Student: What chemical problem does this site on the YCII-related domain-containing protein from Acidobacteriaceae pose?

Tutor: Its helices mix greasy side chains with charged ones, so a binder must cover nonpolar surface without stranding charges away from water. All structures and binding effects here are computed predictions, not laboratory measurements.

Student: The target sequence is: MNRYMMLFRGTRALTESELEQRAIAIQNWVAMVRQKGINLDPRILDQMVGTYSEKDGAVASEAASKDPALAAVVSFEAADDKTAEAIAEAHPSLHYGVILELRRWQSPAV

The starting nanobody is: EVQLVESGGGLVQAGGSLRLSCVASGITDDLEFMAWYRQPPGNERDWVATIIGGSTFYADSVKGRFTVSRDNAKNTLYLQMNSLEPEDTATYYCWDYWNKIWGQGTLVTVSS

This is the structural model for those sequences.
Amino acid sequence: MNRYMMLFRGTRALTESELEQRAIAIQNWVAMVRQKGINLDPRILDQMVGTYSEKDGAVASEAASKDPALAAVVSFEAADDKTAEAIAEAHPSLHYGVILELRRWQSPAV
Amino acid sequence: EVQLVESGGGLVQAGGSLRLSCVASGITDDLEFMAWYRQPPGNERDWVATIIGGSTFYADSVKGRFTVSRDNAKNTLYLQMNSLEPEDTATYYCWDYWNKIWGQGTLVTVSS
């Protein structure tokens, strides 16, 4: 079993109709993926608290911006990349201006 | 192996209806993750509709006019297209998410 993470980045605003249609479609997608024996661990990313980087040799901070590029992450385990890709490619958000990145991940050693 | 074959395309006047079929062979699943796409002449493929399990959802441009259904006993996915407009002119493809397979397409031409 391999560990996967889907990263969801929105690229446009949605209408109320689009939001409603997408929400229903995601519920159905979740149910079908679960029926295939795959456990999904979703995290909805809320308002950004801050951004931190090194500037002029010191750590600098900036106030939270309006909308984060990364809106949600979903982790899951699957037998192989083909299965993980099928799950990602069937995600309804792809039809609503979302860029979906699929990555393998692992816990740090030790 | 796994194969998808679309049929039912043709020439129809605006306001008319067509029903497309996608017959699946060699598939081990019961058409649980399937979609319809279309490619207008000279353009990229556009998503039309998806069926996931027993639920369907649609692109805004076809919502209320198109309906996806399936008959698992016949291994067939359907696209019922009503109130056709010239903008619906395209080659229509079915897509299987699990097997990652396209059909060869069926041409729909809607005339004024």

Numbering runs sequentially along each chain, without an antibody scheme. The first trial mutates the binder with E32I+N99W. What happens?

Tutor: Predicted binding is much weaker. E32 in CDR1 rests against target M32, while N99 in CDR3 grazes target K82. The mutant cannot be placed reliably, so contacts offer no explanation.

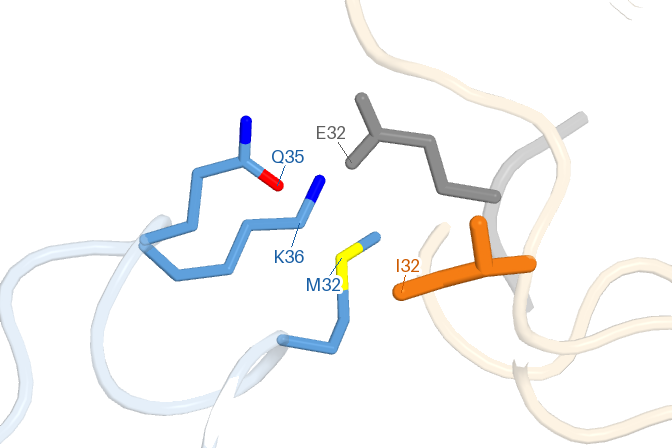
E32I near target M32, Q35 and K36, with the old side chain gray, the new one orange and target residues blue. In every panel, a dashed line is a polar contact in that particular model; the text goes by what most predictions agree on, which may be fewer bonds.

Student: And Y97L, in CDR3?

Tutor: Predicted binding is stronger, making this the current lead. Tyrosine lies against target E89 and A90; leucine keeps only A90, which binder F33 and I52 now also reach. The smaller side chain may let its neighbors settle around that alanine.

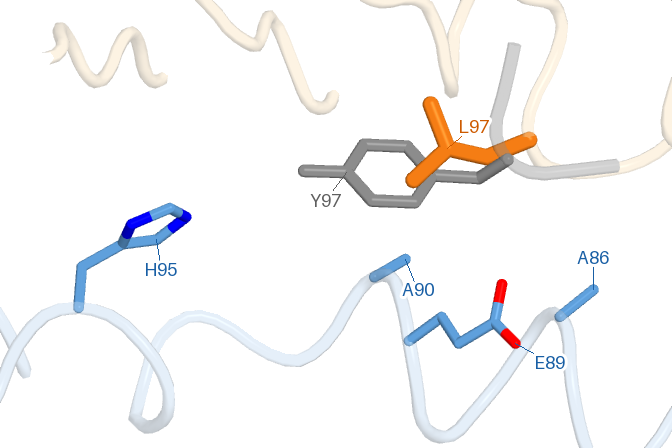
Y97L near target A86, E89, A90 and H95.

Student: What about E32F+F33Y+N99W?

Tutor: This gives far weaker predicted binding. F33 in CDR1 sits among target M32, V33, K36 and A90, where an added hydroxyl might lack a partner. But with three mutations and no dependable pose, the cause stays open.

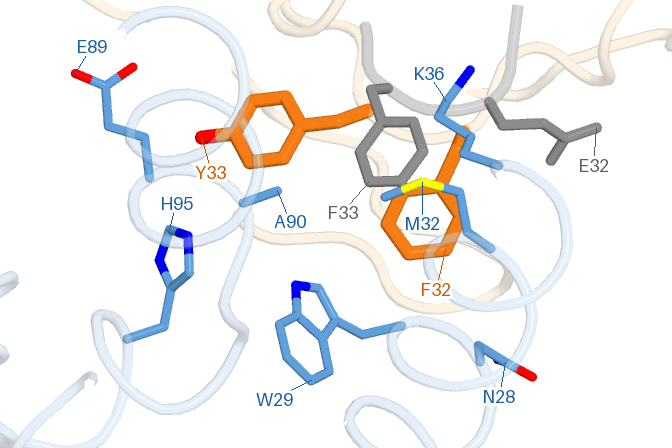
F33Y and E32F near target W29, M32, K36 and A90.

Student: How does S55F+W98L fare?

Tutor: Predicted binding weakens. In CDR2, F55 touches target N28 but gives up serine's hydrogen bond to it. In CDR3, W98 lies against target K36, T83 and I87, whereas leucine only brushes K82 and A86. Either loss could matter.

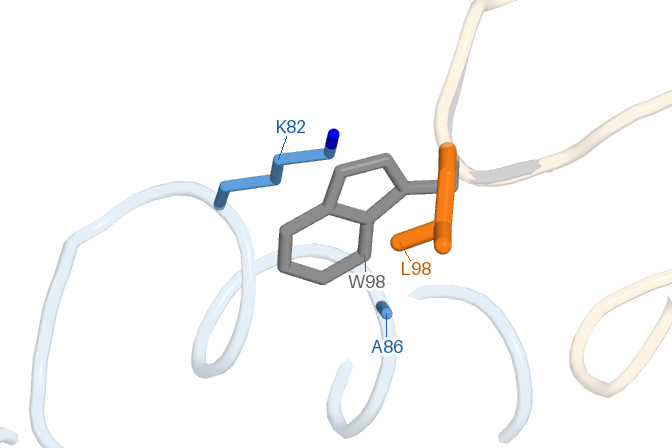
W98L near target K82 and A86, with the old binder laid onto the new pose.

Student: And I52M+W98K?

Tutor: Much weaker predicted binding, with no trustworthy pose. I52 in CDR2 normally meets target W29 and A90. Lysine at 98 would bring positive charge near target K36, a plausible penalty, though the more flexible methionine may contribute.

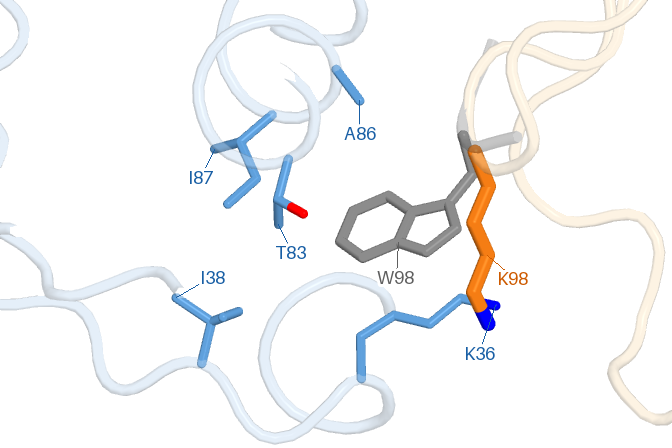
W98K near target K36, T83 and I87, with the variant laid onto the earlier pose.

Student: What does F33D+G54D do?

Tutor: Binding is predicted to be far weaker, and the placement is uncertain. One carboxylate replaces a ring on largely nonpolar surface; the other replaces a CDR2 glycine that skims target N28. Stripping water from these charges could be costly.

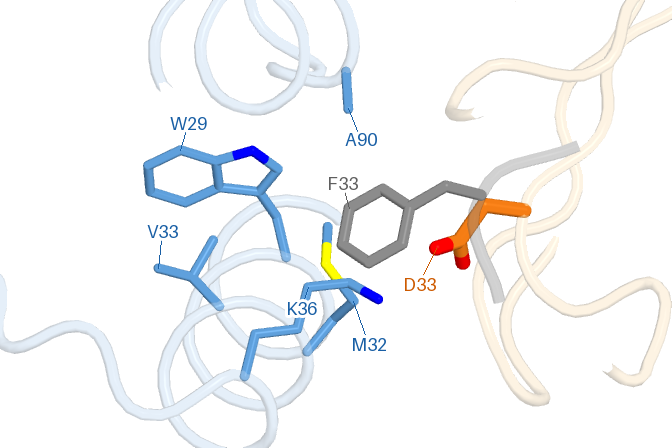
F33D near target W29, M32, V33 and K36.

Student: What about W98L alone?

Tutor: Predicted binding is much weaker, without a reliable pose. In this background, leucine apparently cannot replace tryptophan's broad contact with target K36, T83 and I87. The loss is milder with S55F present, suggesting that phenylalanine compensates in part.

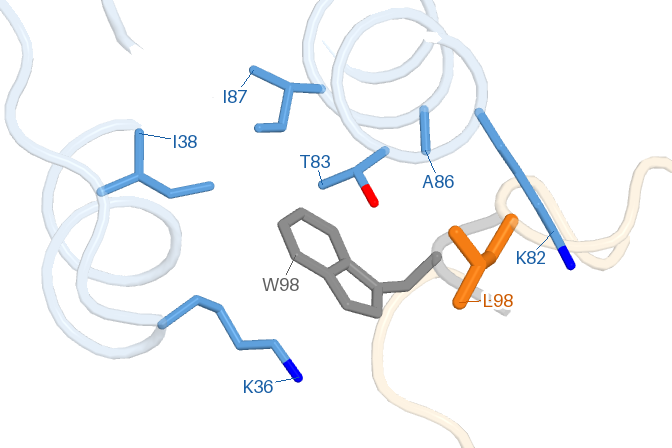
W98L near target K36, T83 and I87.

Student: And F57H+N99L?

Tutor: The pair makes predicted binding far weaker and leaves the pose unresolved. F57 in CDR2 covers target A25, P92, H95 and Y96. Histidine may be too polar there, but its effect cannot be separated from that of N99L.

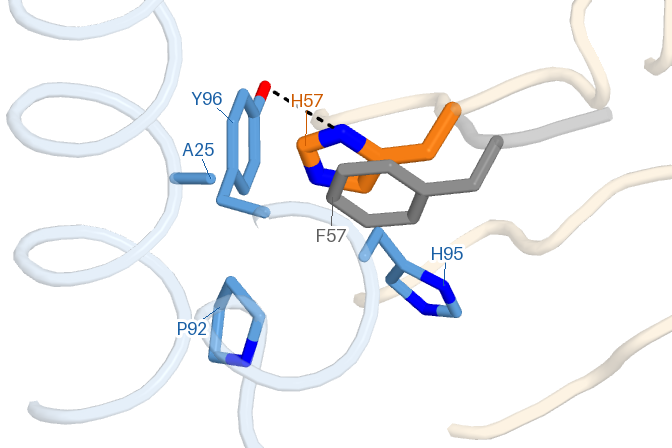
F57H near target A25, P92, H95 and Y96.

Student: How about S55F+K100R?

Tutor: Predicted binding is much stronger, and both mutations enter the current lead. F55 spreads over target I24, A25 and N28. In CDR3, lysine's salt bridge with target E89 becomes arginine's bridges with both E85 and E89, a good use of its broad guanidinium group. Framework W47 also gains a hydrogen bond to target H95. The credit belongs to the pair.

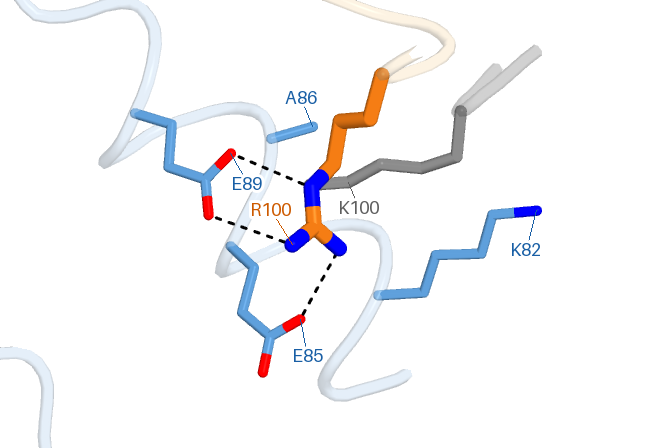
K100R near target K82, E85, A86 and E89.

Student: What happens with E32Y?

Tutor: It weakens predicted binding. Tyrosine touches target M32 just as glutamate does, but W47 loses its hydrogen bond, and I52 trades packing on target N28 and M32 for an A90 contact and a backbone hydrogen bond to N28. The ring may shift the interface unfavorably.

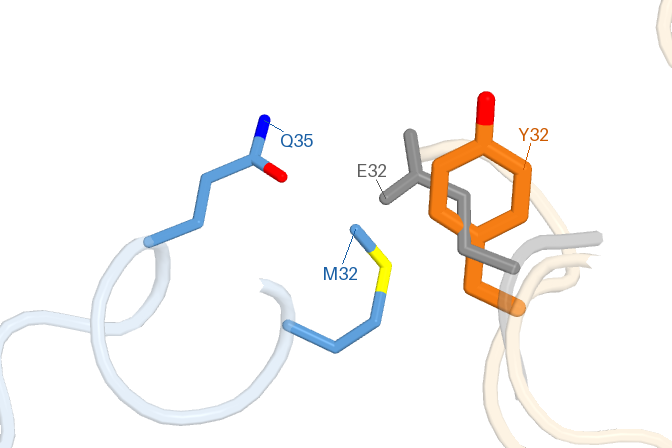
E32Y near target M32 and Q35.

Student: And W98D+R100I?

Tutor: Predicted binding becomes much weaker, with no credible pose. Aspartate lacks the ring that covers target K36, T83, A86 and I87, and isoleucine cannot form salt bridges with E85 and E89. Both losses probably count.

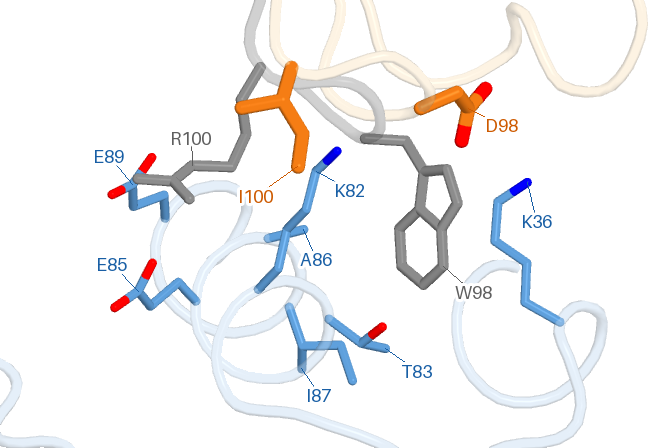
R100I and W98D near target K36, E85, I87 and E89, with the variant laid onto the earlier pose.

Student: What does I52L+F55Q give?

Tutor: Weaker predicted binding. Of isoleucine's target partners N28, W29 and M32, leucine retains only W29. Glutamine keeps N28 but loses I24 and A25. Thinner nonpolar coverage of this helix is a likely cause.

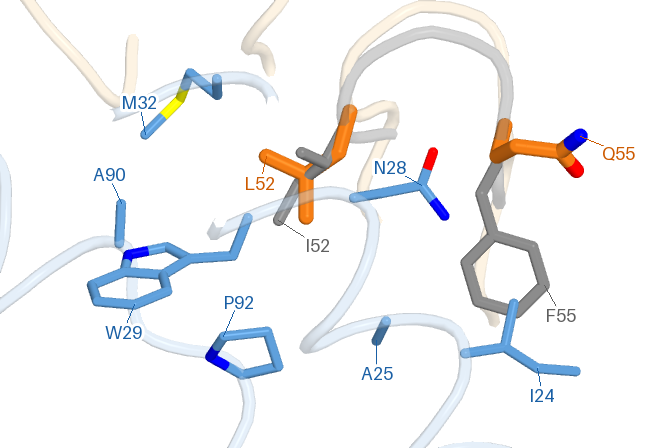
I52L and F55Q near target I24, A25, N28, W29 and M32.

Student: And F33G+G53V+L97I?

Tutor: Binding comes out weaker in the prediction. Glycine gives up the ring's contacts with target M32, K36 and A90. Yet V53 in CDR2 gains packing on target N28, W29 and M32 and a backbone hydrogen bond to N28, while I97 adds E89 to A90. Contacts alone do not explain the net loss.

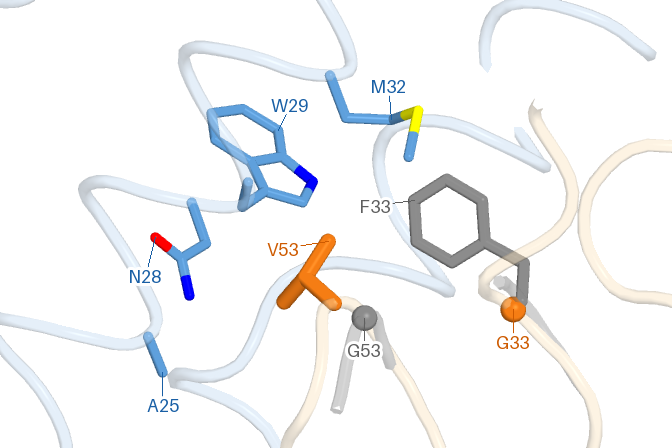
G53V and F33G near target N28, W29 and M32, with the old binder laid onto the new pose.

Student: What about F33G+F57I+W98L?

Tutor: Predicted binding is stronger, so all three join the current lead. G33 hardly reaches target M32. I57 keeps target A25 and Y96 but loses Q21, P92 and H95. L98 leaves target T83, A86 and I87 and lies against M32 and K36. Perhaps removing the ring at 33 opens that space for leucine, which would fit its poor showing beside F33. No variant isolates this, and the lost contacts make the gain hard to explain.

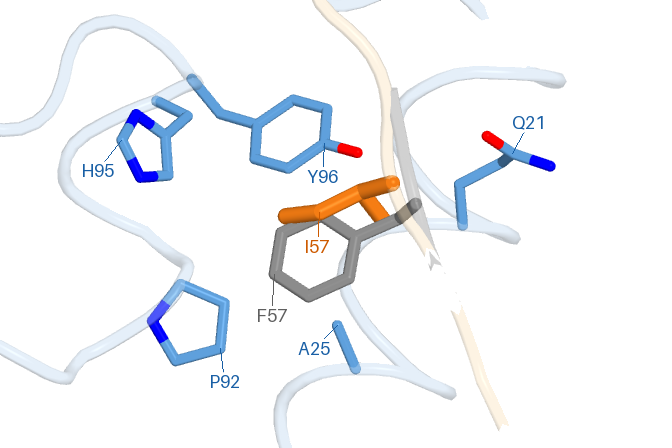
F57I near target Q21, A25, P92, H95 and Y96.

Student: How does I52Y compare?

Tutor: Predicted binding is essentially unchanged, and the current lead keeps isoleucine. Tyrosine retains packing on target N28 and W29, adds A25 and P92, and hydrogen-bonds to the A90 backbone. It loses target M32 and the backbone hydrogen bond to N28, so the exchanges seem to cancel.

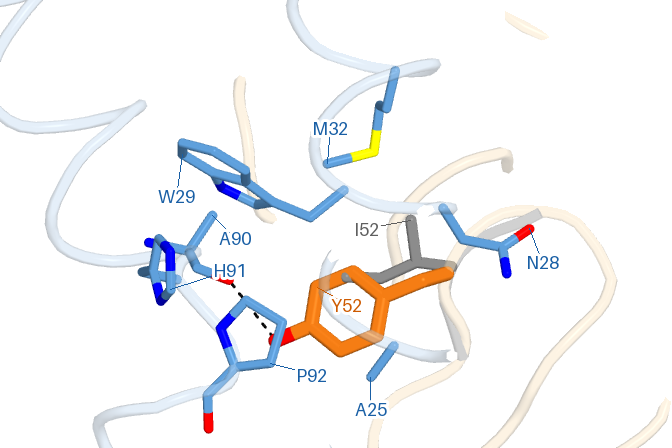
I52Y near target A25, N28, W29, M32, A90 and P92.

Student: And E32L+I57L+L97Y?

Tutor: Predicted binding is far weaker. L32 moves from target M32 to A86, L57 keeps A25 but loses Y96, and Y97 touches E89 as well as A90. Binder L98 also loses target M32. Restoring tyrosine reverses an earlier gain, though any of the three may contribute.

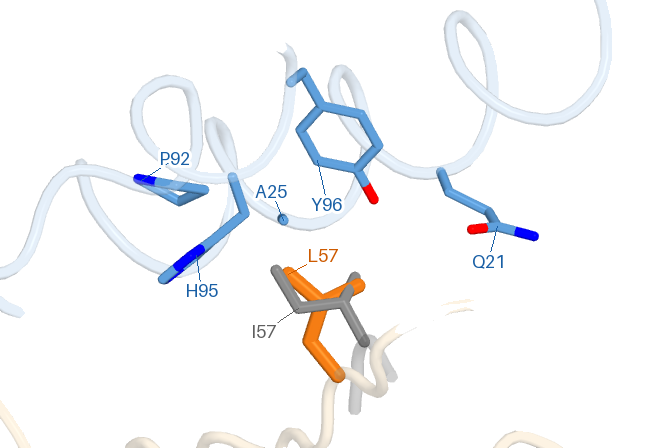
I57L near target A25, P92 and Y96.

Student: Which design is best overall?

Tutor: The one carrying F33G+S55F+F57I+Y97L+W98L+K100R, with much stronger predicted binding than the start and a confidently modelled interface. Its sequence is: EVQLVESGGGLVQAGGSLRLSCVASGITDDLEGMAWYRQPPGNERDWVATIIGGFTIYADSVKGRFTVSRDNAKNTLYLQMNSLEPEDTATYYCWDLLNRIWGQGTLVTVSS

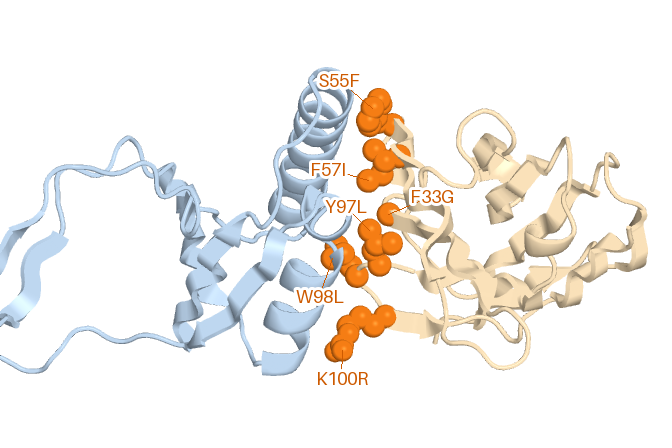
The final complex, with the target pale blue, the binder pale orange and side chains that differ from the start as orange spheres.

Student: So what does this target want from a binder?

Tutor: The predictions favor nonpolar coverage with complementary charges alongside. In CDR2, that means isoleucine or tyrosine at 52 against target N28 and W29, phenylalanine at 55 over I24 and A25, and isoleucine at 57 against A25 and Y96. In CDR3, they favor leucine at 97 on target A90 and arginine at 100 between E85 and E89. Position 98 needs a hydrophobic side chain near target K36: tryptophan in the designs with F33, or leucine when accompanied by G33 and I57.

Binder D29 pairs with target K36 and W47 meets H95, though neither is varied. E32 is worth keeping, since every variant replacing it has weaker predicted binding. The predictions discourage charges at 33 or 98, polar replacements at 55 or 57, and bulky hydrophobes at 99, although each appears only alongside other mutations.